Target, a Gfo/Idh/MocA family protein from Bacteroidota (possibly a single domain of it): MKNTKINTGILSFGMSGRVFHAPFIHSNPHFNFVAVVERSQKIAQDLYPEIKSYDTVDQLLADDKIALVIVNTPNHTHFEFATEALKAGKHVLIEKPAVENITQFNELSEVSKKSGKRIFFYQNRRYDSHFLDVKKLLKVAILVN

Starting design, a 63-residue minibinder: MTPREIEREARALIRFVKRVAGIRLTLEEAAEVYRQHPDITVAEQQEMFRGIARWFVEEGGRQ

Predicted starting complex, target first:
Amino acid sequence: MKNTKINTGILSFGMSGRVFHAPFIHSNPHFNFVAVVERSQKIAQDLYPEIKSYDTVDQLLADDKIALVIVNTPNHTHFEFATEALKAGKHVLIEKPAVENITQFNELSEVSKKSGKRIFFYQNRRYDSHFLDVKKLLKVAILVN
Amino acid sequence: MTPREIEREARALIRFVKRVAGIRLTLEEAAEVYRQHPDITVAEQQEMFRGIARWFVEEGGRQ
């Protein structure tokens, strides 16, 4: 029986976490919003009483129940936190920009292959929910950087 | 997004987050979200998560 919800954590609970990520996960019956990282202001449990609020990314990544992690932290942290999440056995969904350059992209792809965990990117309505075209992602990263 | 598209999506976001999470946003707060995240609408984001869920059913269970 394949009715198990996808236990999902969010790495930041500022405006984007509170307004732009958590409501979409909470409202989707296939997902279970189970954890968040809050470094200073602790407000997540007021909205989601059963959620676990961790002080650090490392603590959240150590939670074996979590299958998917949303990387919505400051842009310069995306590569390191996505890498750490994959190595911890989590699939990742990364806010744009996903990486700063081609070196980071290649390394992240290698970590994904070695860990067997998938990288998802925020995209408009032309989504392929499987692996995205690598050349398109390189073009976006190169043009942005 | 154009200014008109930002206002339309901001109003959609306001209705959505109030309904599903009880979060109250002003129009300016919601518009600022879409100025910083112009690449995806409420409907597109819902579809993205449905696509991720389909992947977990079809492919991700093999891990």

The site was largely hydrophobic. On one side lay a helical stretch of the target carrying Val19, Phe20, His21, Pro23 and Phe24. Next to it were strand residues, including Ile6, Phe31, Ile70, Leu93 and Phe120, with loop residues such as Glu95, Lys96, Tyr122 and Asn124 nearby. The binder's first helix rested on the target's Pro23 and Phe24, its second helix and the following loop covered Phe20, and its third helix ran from Phe24 across the strands.

All structures and effects on binding described here came from computation, and none was measured. Each trial was built on and compared with the best design so far, called the reference, which at first was the starting design.

The first trial, Gln45→Val, ranked worse. From the binder's third helix, the glutamine had donated a hydrogen bond to the backbone of the target's Phe20 while lying against Phe20, Phe24 and Tyr122. Valine kept only the Phe24 contact. It is shorter and has no polar group, so the likely cost was both reach and the hydrogen bond. New contacts elsewhere, including a salt bridge from binder Glu44 to target Arg126, did not compensate.

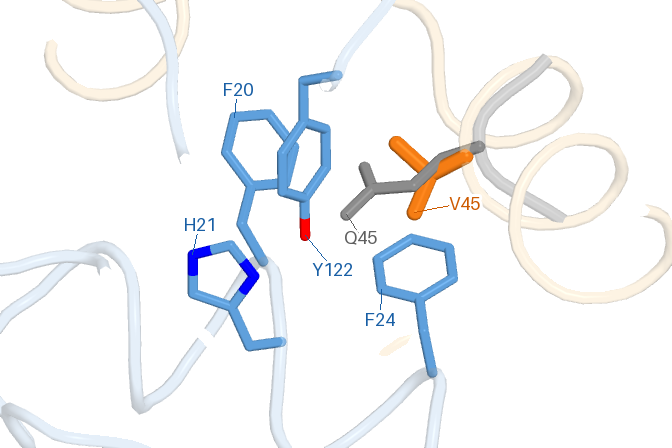
Gln45→Val beside target Phe20, His21, Phe24 and Tyr122, with the old side chain in gray, the new one in orange and the target's residues in blue. Each close-up shows one of several predicted models, with close polar atoms joined by dashes; the text counts only contacts that most of the models share.

In trial 2, Glu58→Tyr was predicted to be neutral. Neither side chain made lasting contact with the target from this spot late in the third helix, so the aromatic ring apparently had nothing to bury itself against. The reference stayed as it was.

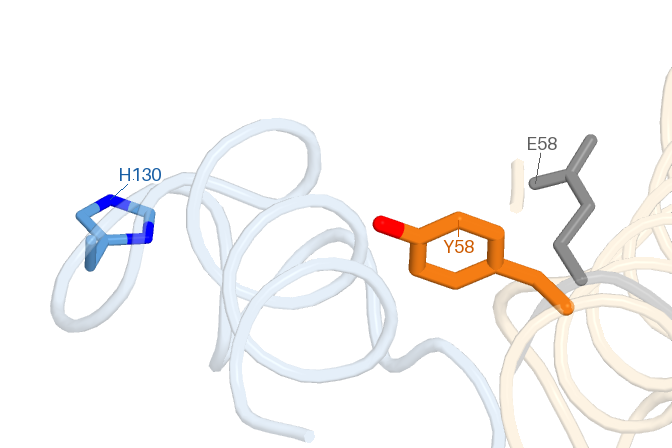
Glu58→Tyr, shown with target His130.

With Ile40→Leu in trial 3, predicted binding was weaker. The isoleucine, in the loop before the third helix, had touched the target's Phe20 and Gln123, whereas leucine met Tyr122 and Asn124. Neighbouring contacts rearranged too: binder Pro38 picked up Phe20, and binder Glu44 left Asn124. The two side chains are equal in size and similarly greasy, which suggested that the position of the branch mattered in this loop.

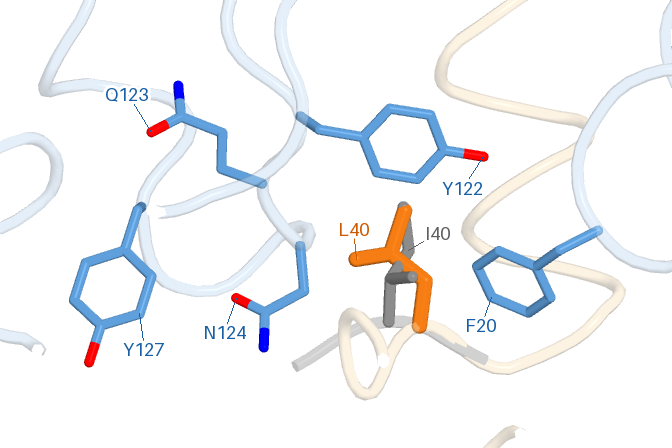
Ile40→Leu among target Phe20, Tyr122, Gln123, Asn124 and Tyr127.

Trial 4, Phe49→Tyr, scored above the reference. This third-helix residue sat in a hydrophobic pocket formed by the target's Phe24, Ile25, Phe31, Ile70 and Leu93. Tyrosine preserved all of that packing and added a hydrogen bond to target His21, and binder Gln45 gained a bond to the same histidine. Burying a hydroxyl is usually costly unless it finds a partner, and here His21 probably supplied one without the ring giving up its place. The Tyr49 design became the reference.

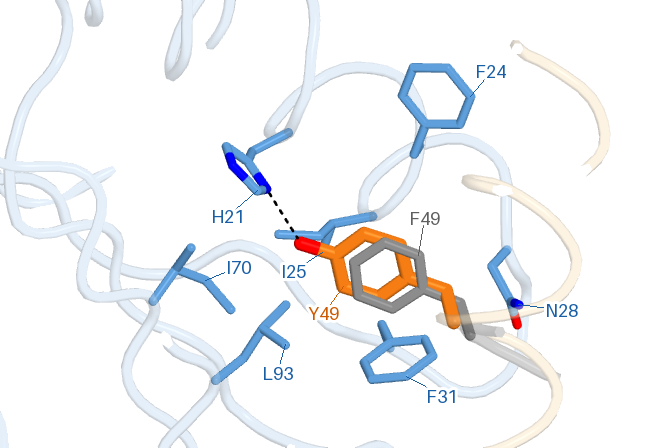
Phe49→Tyr surrounded by target His21, Phe24, Ile25, Asn28, Phe31, Ile70 and Leu93.

Gln46→Ile, in trial 5, made no appreciable difference to the ranking. Both residues leaned on the target's Phe24 from the third helix and touched nothing else. A more hydrophobic side chain might seem a better partner for that ring, but it opened up no new contact, and the change was not kept.

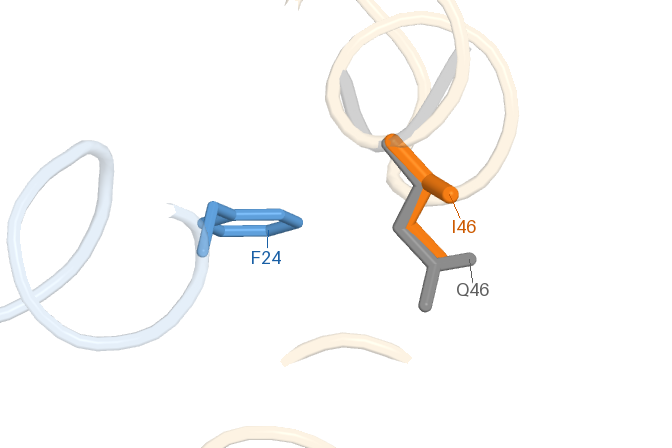
Gln46→Ile next to target Phe24.

Trial 6, Phe16→Asp, was predicted to be strongly deleterious. The phenylalanine in the first helix had covered the target's Pro23 and Phe24, while aspartate held no stable contact. The binder also shifted on the target. Its Leu13 came away from Phe24, and its Val17 and Val20 from Pro23, although new contacts appeared, among them a salt bridge between binder Glu29 and target Arg18. A small, charged side chain is a poor match for a nonpolar patch, and the spreading losses suggested that the ring had helped seat the whole helix.

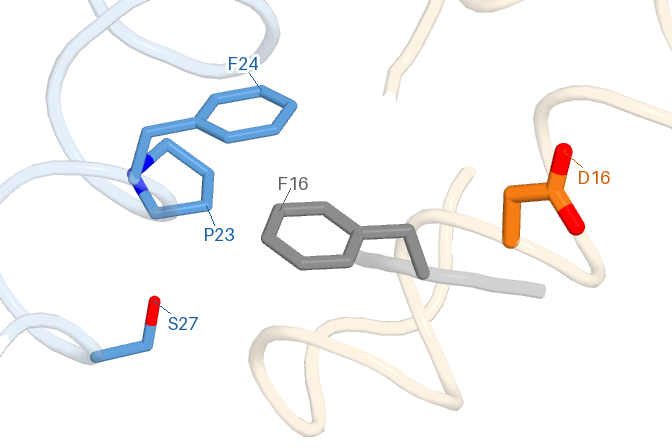
Phe16→Asp opposite target Pro23, Phe24 and Ser27.

The pair Gln46→Ile/Val57→Phe in trial 7 ranked about level with the reference. Ile46 again touched only the target's Phe24. Further along the third helix, Val57 had been clear of the target, and phenylalanine reached Thr4, Ile6 and His30. Since Ile46 had been neutral alone, this extra packing at the edge of the site seemed to be worth little. Neither change was carried forward.

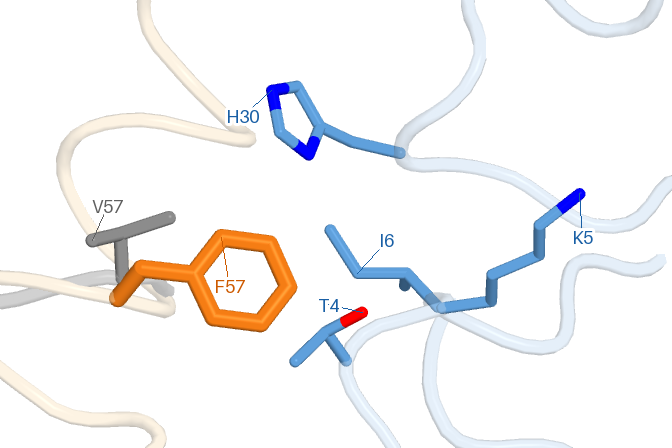
The Val57→Phe change with target Thr4, Lys5, Ile6 and His30.

For Gln46→Leu in trial 8, the predicted effect was again neutral. Leucine made the same contact with target Phe24 as glutamine and isoleucine. The position appeared to accept a medium-sized side chain whether polar or not, and glutamine stayed.

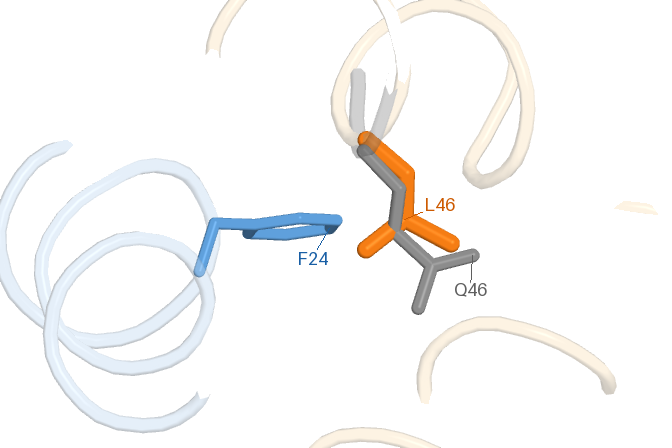
Gln46→Leu alongside target Phe24.

Trial 9, Gln45→Asp, ranked far worse. In the reference, the glutamine formed hydrogen bonds with the target's His21, Tyr122 and Phe20 backbone. Aspartate kept the bond to Tyr122 and still touched Phe24 and Tyr122, but it lost His21 and all contact with Phe20. Like valine, it is shorter than glutamine and cannot donate a side-chain hydrogen bond to a backbone carbonyl, which could account for both results. Placing a negative charge among aromatic rings may have added a desolvation penalty.

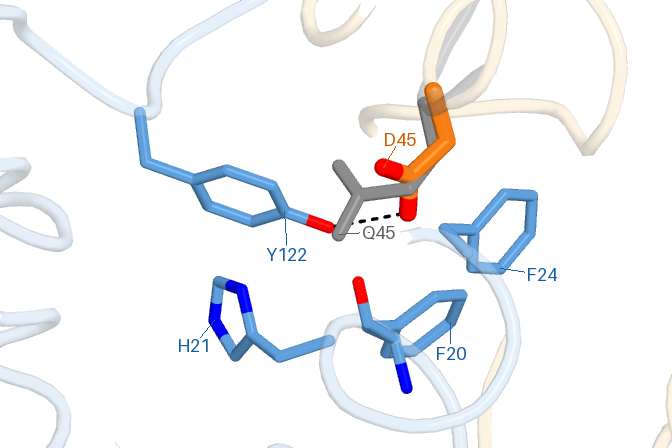
Gln45→Asp with target Phe20, His21, Phe24 and Tyr122.

The predicted effect of Val17→Ala in trial 10 was negative. Valine had rested against the target's Pro23 from the first helix, and alanine no longer reached it. Binder Val33 gained a contact with target Val19, but the design still fell behind, so even this small piece of hydrophobic packing appeared to count.

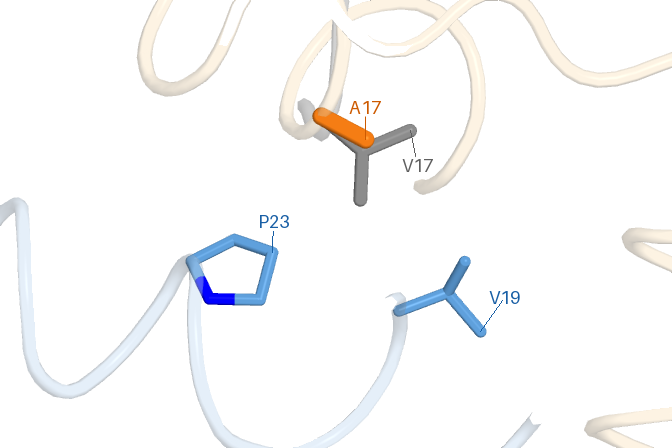
Val17→Ala near target Val19 and Pro23.

Trial 11 combined Val20→Phe/Gln46→Phe and scored far below the reference. The binder's Val20, in the first helix, had touched target Pro23 and Ser27, and its replacement kept only Ser27. Phe46 still met target Phe24, but the neighbouring binder Gln45 lost its hydrogen bond to His21. One or both rings may have been too bulky for the space. Neither was tried alone, and the tolerance of isoleucine and leucine at position 46 did not establish that phenylalanine would fit there.

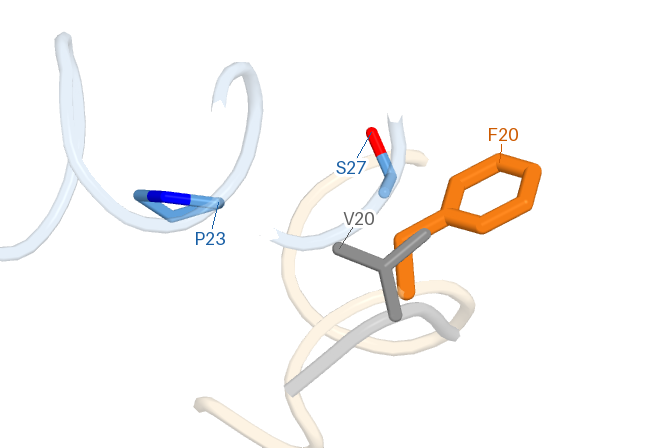
The Val20→Phe change facing target Pro23 and Ser27.

Predicted binding was essentially unchanged by Glu47→His/Arg54→Lys in trial 12. Neither of these third-helix positions engaged the target consistently, before or after. As with Glu58, the result was what one would expect of side chains outside the interface, and the changes were left behind.

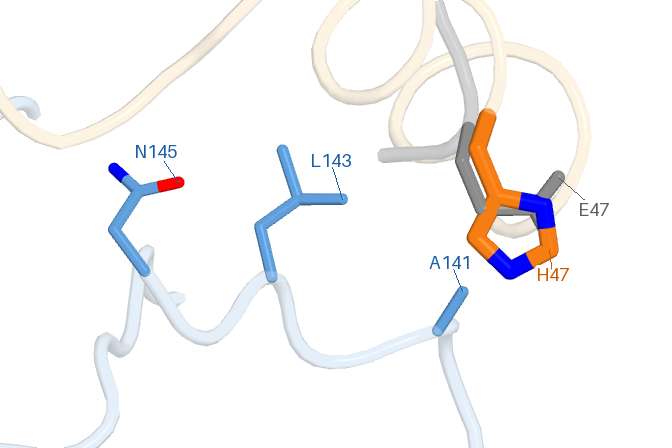
The Glu47→His change, shown with target Ala141, Leu143 and Asn145.

Trial 13, His37→Asn, scored about the same as the reference. The histidine, in the loop after the second helix, had touched the target's Phe20 and Glu95 and formed a hydrogen bond with the latter. Asparagine retained Phe20 alone. The bond to Glu95 therefore seemed to contribute little, perhaps because water could satisfy those groups equally well. Histidine was retained.

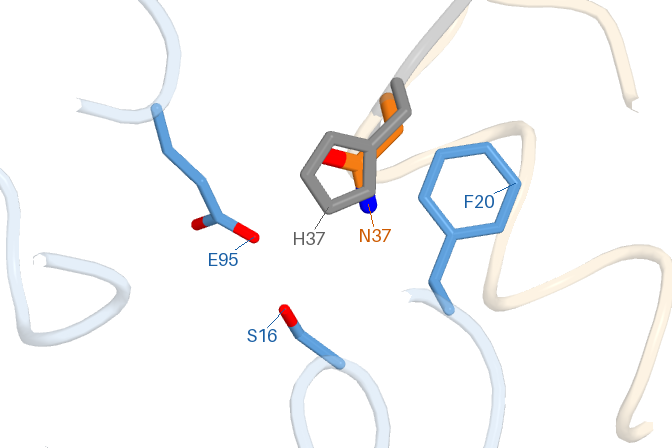
His37→Asn with target Ser16, Phe20 and Glu95.

In trial 14, Ala12→Arg/Tyr34→Met was predicted to be beneficial. Position 12, in the first helix, had no persistent target contact as either residue, and methionine in the second helix lay against target Phe20 as tyrosine had. The differences were elsewhere. Binder Leu13 and Val33 both gained target Val19, and binder Asp39 made a backbone hydrogen bond with Asn124, while Gln45 lost its bond to His21. Flexible methionine might have let the helices settle closer, or arginine might have acted within the binder, but the trial could not separate the two. Both went into the new reference.

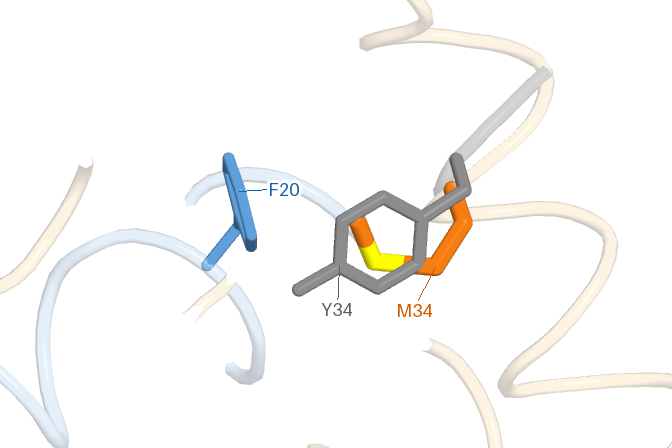
The Tyr34→Met change against target Phe20.

Val17→Gln, in trial 15, ranked worse. Glutamine kept the contact with target Pro23, added one with Val19 and formed a hydrogen bond to the Val19 backbone. However, binder Ile23 lost target Arg18, and the backbone bond between binder Asp39 and target Asn124 disappeared. Together with the alanine result, this suggested that the position suited a compact hydrophobic residue, big enough to reach Pro23 without disturbing the fit elsewhere.

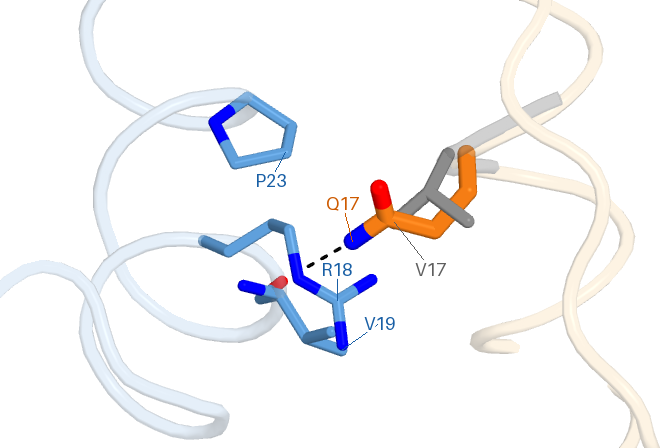
Val17→Gln beside target Arg18, Val19 and Pro23.

Trial 16, Phe56→Tyr, was predicted to be neutral. Toward the end of the third helix, phenylalanine had lain against the target's Ile6, His91 and Phe120, and tyrosine kept only Ile6. Binder Ile52 also lost target Leu93, and the Asp39 backbone bond to Asn124 went again. The contacts did not explain why these losses cost so little. Unlike at position 49, the added hydroxyl found no partner on the target, and the change was not kept.

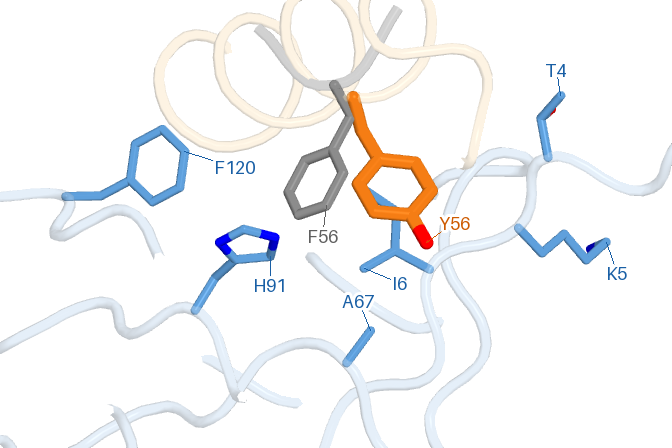
Phe56→Tyr with target Thr4, Lys5, Ile6, Ala67, His91 and Phe120.

The best design overall was the one from trial 14, carrying Ala12→Arg/Tyr34→Met/Phe49→Tyr. It ranked far better than the starting design, and its interface was predicted with confidence.

Final design: MTPREIEREARRLIRFVKRVAGIRLTLEEAAEVMRQHPDITVAEQQEMYRGIARWFVEEGGRQ

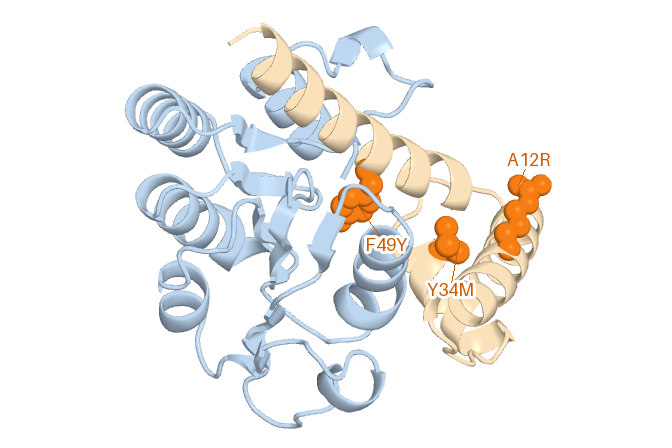
The whole final complex, with the target in pale blue, the binder in pale orange and the side chains that differ from the start as orange spheres.

For this target, the predictions favored a hydrophobic interface with a few well-placed polar groups. Binder position 49 did best as tyrosine, filling the pocket around target Phe24, Ile25 and Leu93 while bonding to His21. Position 45 called for the length and donor group of glutamine to reach the target's Phe20 backbone. In the first helix, the predictions preferred a large nonpolar ring at 16 and valine at 17 over target Pro23 and Phe24, and in the loop they preferred isoleucine at 40. Arg12 and Met34 were favored as a pair. Binder Met48, Ile52 and Trp55 covered the target's strands, though their importance went untested.

The changes to avoid, by these predictions, were aspartate at binder position 16 or 45, valine at 45, alanine or glutamine at 17, leucine at 40, and phenylalanine at 20 and 46 together. Positions 37, 47, 54, 56, 57 and 58 tolerated what was tried without gaining from it, as did 46 with isoleucine or leucine. Extra contacts alone did not reliably improve predicted binding, and the new hydrogen bond at position 49 came with the surrounding packing intact.